Antibody changes against an Acidianus Pcc1-like subunit

The target was the Pcc1-like subunit of the KEOPS complex from Acidianus. Its site consisted mainly of two helical stretches and a loop, with acidic side chains among hydrophobic patches.

Target sequence: MKANIKIVADSYYAKEIVESMKIDNVDIPKGMDIKMSYTKNQIIVELSIEVTSSKSILTLRNTADEILEQITLLNNLLQKKDR

Starting antibody Fv: VH: EVKLEESGGGLVQPGGSMKLSCAASGFSIRVFKMDWVRQSPEKGLEWVAEIGKWTNNPAIHYAESVKGRFTVSRDDSKSSVYLQMNSLRAEDTGIYYCSGILKLYWGQGTLVTVSA VL: QVVLTQSPGIMSASPGEKVTITCSASSSSGSMYWFQQKPGTSPKLWIYSTSNLMSGVPARFRGSGSGTSYSLTISRMEAEDAATYYCQQRSKGTRTFGGGTKLEIK

This is the structural model for those sequences.
């Protein structure tokens, strides 16, 4: 049984953010798959985990929250740096 | 404004110990891995250590030249990263930078001189 | 362990000249990153994932390469481009820098 979360975030810096996150975020939780991609203006992250216990769901939620926080901060910093 | 600021450098004799600090201001570092990178005229930039994102058990990696002598740690409640350096050698001399947020931000560096 | 060899170690260029800095990797892994550092300042990420310019980097800069051979090119040298450039190969398990290339203006 798998559980999934999909994150879609708007960003002018989608490529830069996704490429950097792929390289620096290599410590993926056990049993989890994370796919990151982008369009011209959107970051797309698809997380899935094999559910083996209630801890699996907590791990999925916590990882998604971390990724959202990273995307939000990076987008704001890169926007501010450009201005 | 986001800033990283290193401190704790100075002069130390070979075999001595020193602890460096890196304080982040303007944001929390808890969701980013953080690095120590040193620089000398002879070797240029040299990666030293990496500490992973906030967790109870972050992933930690060291350059082979410092493994067993240096210990990296973090305190996310203080937005700080530390480098404990023991058994210092002359070749450890250099400017030590902390770097993070996907290498977008670097501190100004703190000078460590290991000399008799 | 991957060793990155940058060439040349030092070079000078006049305004308007084309500049090419090379970085050779001892083995093929990952993509290449470039950092610019001016005297008395910290390094700045300049080019990411081999060919992509960071925001605010002038369009005269170009990154290219694959496998074990990578380059940073400036189509027309400007005085503000005088700096030391470091390559870094970033991949799983790889965290090394090249020895640097000091670029001076004539």

Every structure and binding effect here came from a prediction model and its assessment of the interface, without measurement. HC and LC mark the antibody's heavy and light chains, each numbered sequentially; unmarked numbered residues are the target's.

The first mutant changed HC F to A at position 32 and LC R to Y at position 90. The phenylalanine had rested against Q70, L73 and L74, while the arginine touched I23 and paired with D24. The predicted effect was negative. Alanine made no lasting contact and tyrosine kept only I23, so lost packing, the lost salt bridge or both could have been responsible.

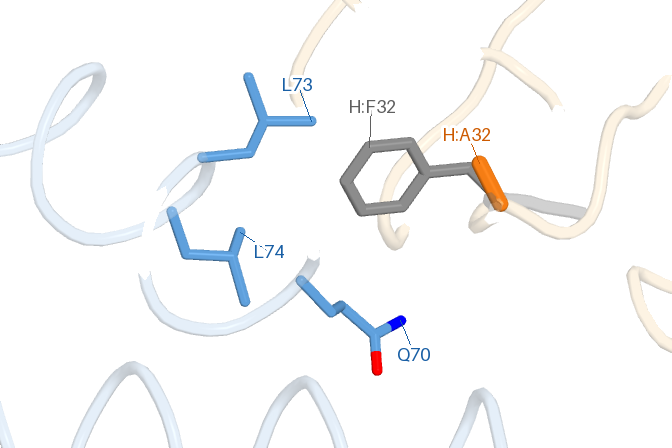
HC F to A at position 32 near Q70, L73 and L74, with the old side chain gray, the new one orange and target residues blue. Each close-up shows one of several predicted models, with close polar atoms joined by dashes; a bond that most other predictions lack is treated as absent in the text.

Next, again from the starting design, came HC W to R at position 54, in CDR-H2, where tryptophan lay against E66. This was expected to make little difference and was not kept. Arginine formed a salt bridge with D27, apparently an even trade.

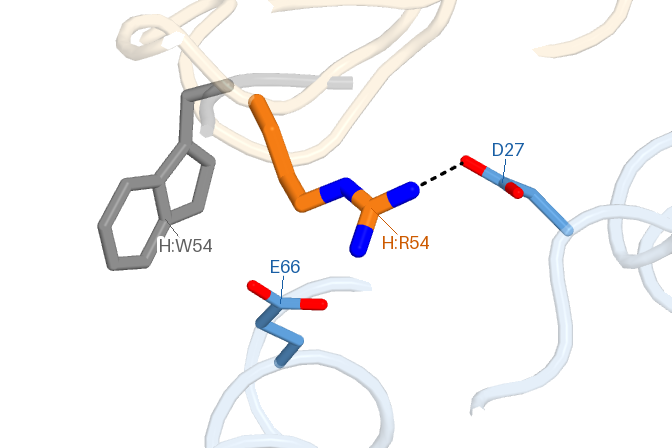
HC W to R at position 54, with D27 and E66.

The third mutant combined HC L to F at position 104 with LC S to P at position 55. The leucine had only grazed L74, L78 and K81, and the serine Y13, E16 and D82. The predicted effect was about neutral, so the baseline stood. Phenylalanine reached L77 and proline L78, but HC V2 lost L77, perhaps offsetting the added packing.

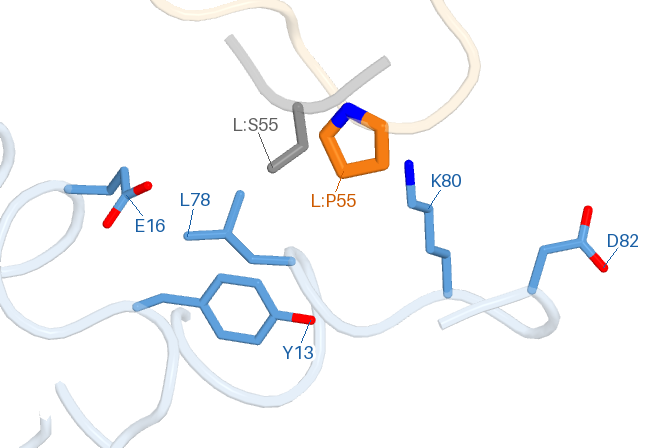
LC S to P at position 55, with Y13, E16, L78 and D82.

The same loosely engaged CDR-H3 leucine was then changed alone, HC L to R at position 104. This was expected to help, and it became the baseline. Arginine formed a salt bridge with E16 and a hydrogen bond to S20, suggesting that its long, charged side chain reached polar partners unavailable to leucine or phenylalanine.

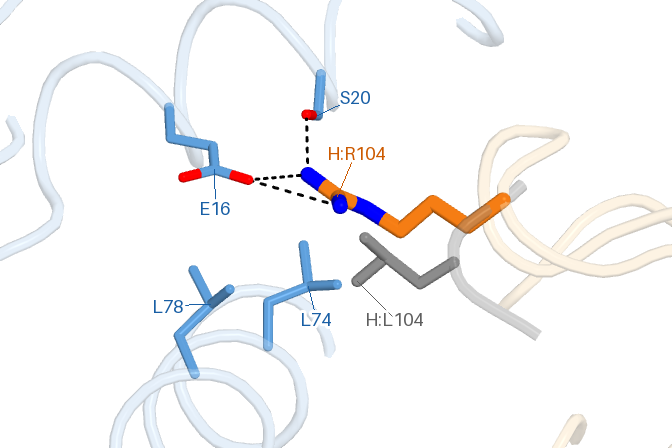
HC L to R at position 104, with E16, S20, L74 and L78.

The next mutant carried HC L to H at position 102 and LC N to I at position 52. The leucine had sat among S20, M21, D24 and L74, and the asparagine had hydrogen-bonded to E19. With a positive predicted effect, both changes were kept. Histidine retained most of the packing and added hydrogen bonds to S20 and Q70, while isoleucine lay against E19. A polar ring bridging both helices plausibly suited this spot, though neither change was isolated.

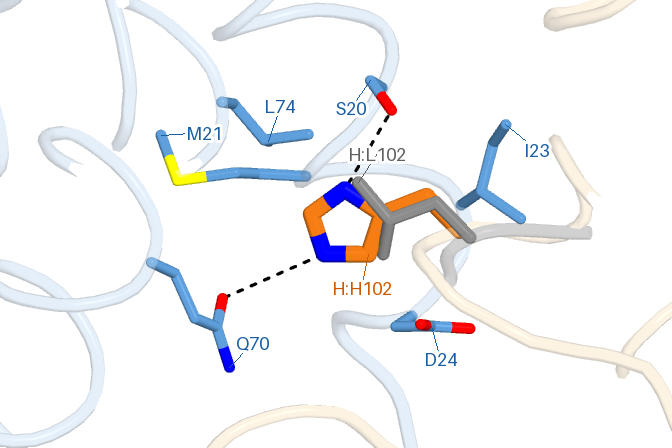
HC L to H at position 102, with S20, M21, D24, Q70 and L74.

In CDR-H2, HC N to Q at position 56 lengthened a residue that had brushed V26 and D27. The change was expected to hurt. Glutamine found no stable partner, and nearby HC W54 lost T63 and a backbone hydrogen bond to E66, so the loop may have been disturbed.

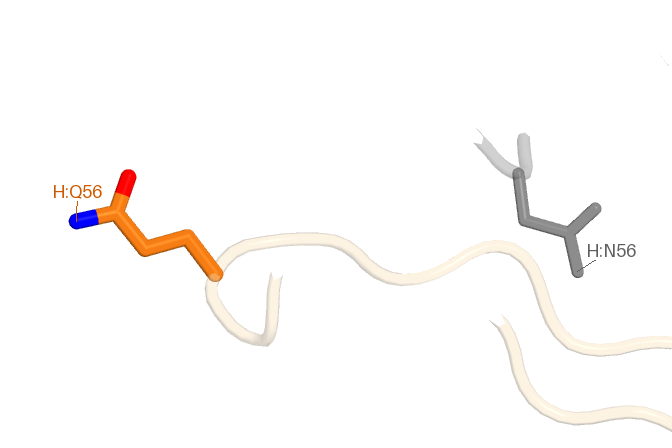
HC N to Q at position 56, with the old binder laid onto the new pose.

Four HC changes followed together: S to Y at position 28, F to V at position 32, N to S at position 57 and Y to E at position 105. The serine had skimmed L73, the phenylalanine covered Q70, L73 and L74, the asparagine met P29 and the D27 backbone, and the tyrosine leaned on L77. The predicted effect was strongly negative. The model could not place this antibody reliably, leaving no contacts to interpret, although removing two aromatic rings from the leucine patch was a plausible cause.

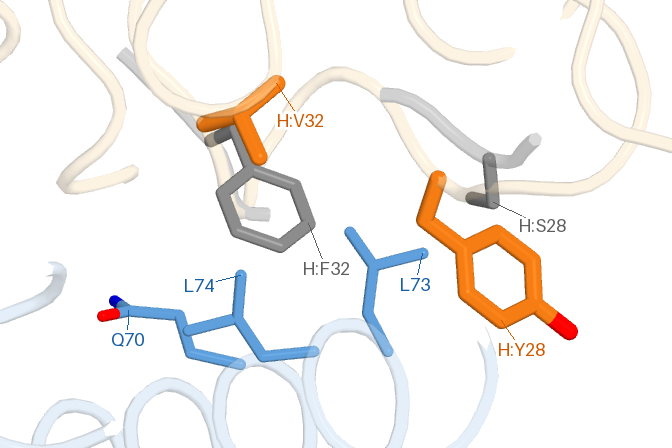
HC F to V at position 32 and S to Y at position 28, with Q70, L73 and L74.

Another mutant combined HC S to R at position 28, HC K to P at position 33, HC N to Q at position 56 and LC S to Y at position 31. Only the lysine had been well engaged, touching D24 and bonding to the backbone of D24 and V26. Together they were expected to help, and all four entered the baseline. Arginine paired with E69, proline touched D24, glutamine bonded to the D27 backbone and tyrosine met K22. Since the glutamine had been unfavorable alone, either its new surroundings suited it or the other changes outweighed it.

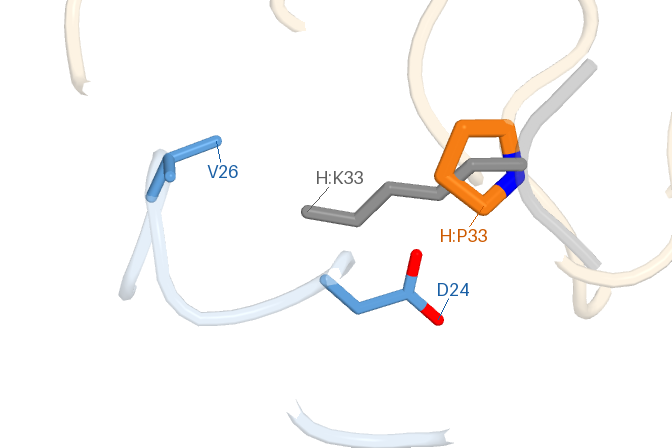
HC K to P at position 33, with D24 and V26.

Then came HC K to M at position 53 with LC G to K at position 30. The HC lysine had formed a salt bridge with E66; the glycine had no lasting partner. The predicted effect was positive, and both were carried forward. Methionine settled against N25 and Q70, while the new LC lysine stayed unengaged. HC W54 gained packing on N25 and hydrogen bonds to the V26 and D27 backbone, so better seating of CDR-H2 may have outweighed the lost charge pair.

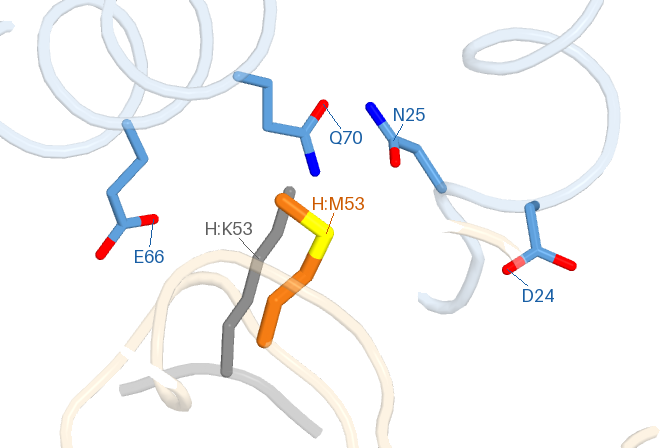
HC K to M at position 53, with D24, N25, E66 and Q70.

HC Y to L at position 105 replaced the CDR-H3 ring resting on L77. This was expected to hurt. Leucine made no persistent contact, suggesting that hydrophobicity without the ring's reach was insufficient.

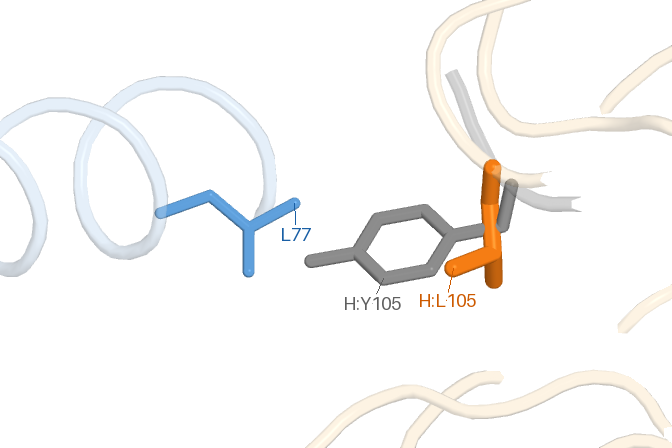
HC Y to L at position 105, with L77.

The following mutant changed HC F to S at position 32, P to R at position 33, R to L at position 104 and Y to W at position 105. The phenylalanine had touched Q70 and L73, the proline grazed D24 and N25, the arginine met S20 and L74, and the tyrosine L77. A large negative effect was predicted. The antibody shifted and serine lost contact, although the new arginine engaged D24 and D27 and both leucine and tryptophan reached L77. Those gains probably could not replace the phenylalanine's packing and the S20 hydrogen bond.

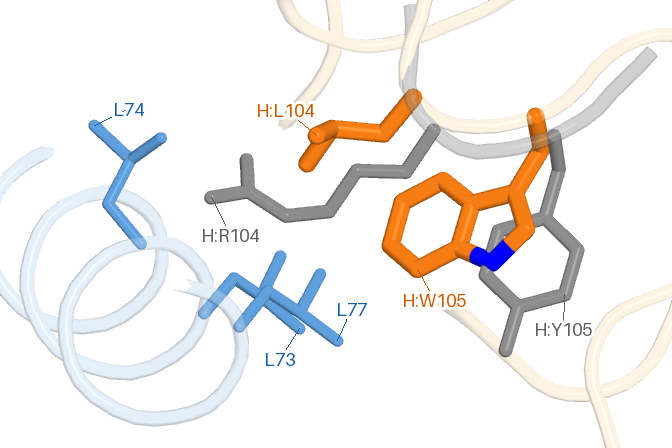
HC R to L at position 104 and Y to W at position 105 near L73, L74 and L77, with the old binder laid onto the new pose.

HC F to Q at position 32 was next paired with HC K to R at position 103. The phenylalanine had lain on Q70 and L73, and the lysine had paired with D24. The pair was expected to hurt badly. Glutamine hydrogen-bonded to Q70 and still touched L73, and arginine kept the salt bridge, so the local contacts did not explain the drop. HC M53 and HC W54 both lost N25, which may have contributed.

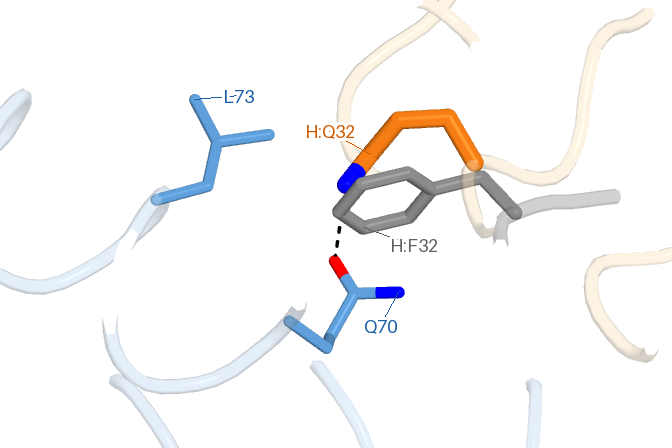
HC F to Q at position 32, with Q70 and L73.

HC W to R at position 54 returned, now with LC S to M at position 49. By this stage the tryptophan nestled among N25, I28, P29, I34, T63 and I67, while the serine bonded to E19 and touched I23. The predicted effect was strongly negative. In a shifted pose, arginine paired with E66 and methionine lay along E16 and E19. The arginine change had been neutral when tryptophan merely leaned on E66; now it probably emptied a largely hydrophobic pocket.

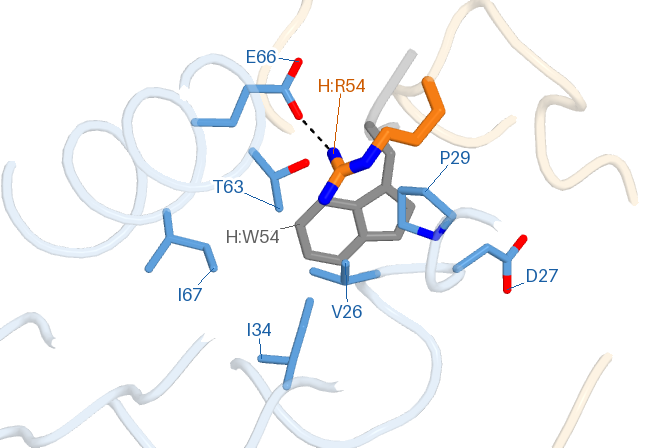
HC W to R at position 54, with P29, I34, T63, E66 and I67.

Another pairing, HC W to M at position 54 and HC K to Y at position 103, replaced that pocket residue and the lysine bound to D24. It was expected to hurt greatly. Neither newcomer held a contact, so the vacated pocket and the broken salt bridge may both have mattered.

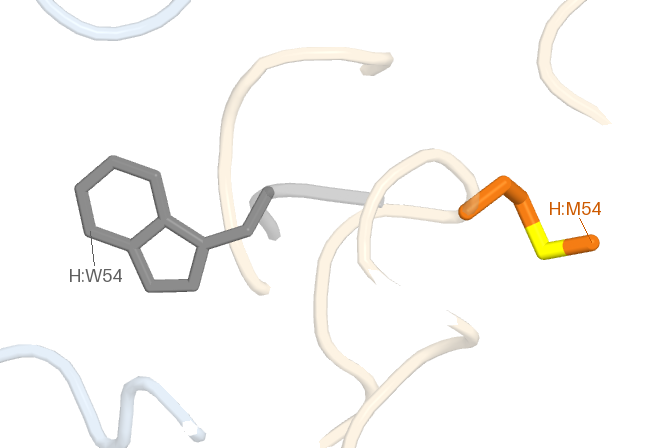
HC W to M at position 54, with the old binder laid onto the new pose.

HC W to L at position 54 was combined with LC I to N at position 52, replacing the pocket tryptophan and an isoleucine lying on K15 and E19. The predicted effect was sharply negative. The antibody moved, asparagine bonded to K15 and leucine found no stable partner. Leucine probably lacked the size and hydrogen-bond donor of the indole ring, though the LC change could have contributed.

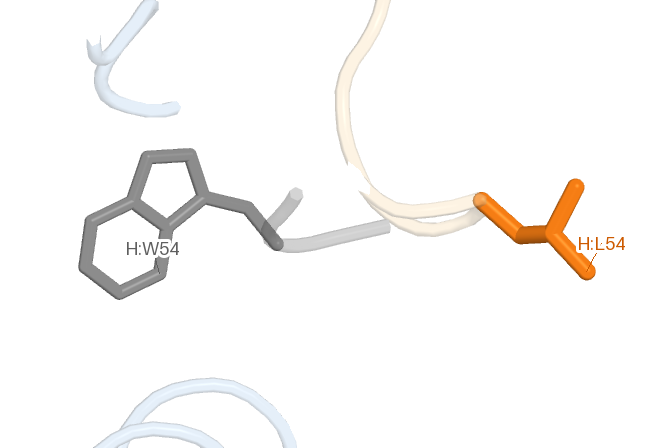
HC W to L at position 54, with the old binder laid onto the new pose.

The best design was the ninth mutant, predicted to bind far better than the start. It carried HC R28, P33, M53, Q56, H102 and R104, with LC K30, Y31 and I52.

Final sequence: VH: EVKLEESGGGLVQPGGSMKLSCAASGFRIRVFPMDWVRQSPEKGLEWVAEIGMWTQNPAIHYAESVKGRFTVSRDDSKSSVYLQMNSLRAEDTGIYYCSGIHKRYWGQGTLVTVSA VL: QVVLTQSPGIMSASPGEKVTITCSASSSSKYMYWFQQKPGTSPKLWIYSTSILMSGVPARFRGSGSGTSYSLTISRMEAEDAATYYCQQRSKGTRTFGGGTKLEIK

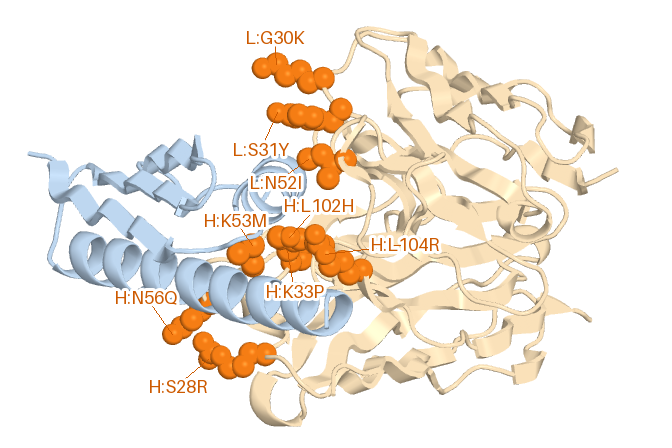
The final complex, with the target pale blue, the binder pale orange and changed side chains as orange spheres.

The predictions favored a tryptophan at HC 54 filling the pocket between the target's loop and I67, with methionine beside it at HC 53. They favored aromatic rings at HC 32 and HC 105 against L73 and L77, a histidine at HC 102 bonding to both helices, and arginine over a hydrophobic residue at HC 104, near S20. In the preferred design, positive side chains at HC 28, HC 30, HC 103, LC 90 and LC 95 met E69, E66, D24 and D27, while LC Y33, Y48 and I52 covered the helix around E19 and I23. The predictions disfavored mutants that shrank the HC aromatic anchors or traded the seated tryptophan for a salt bridge, though most of that evidence came from combined changes.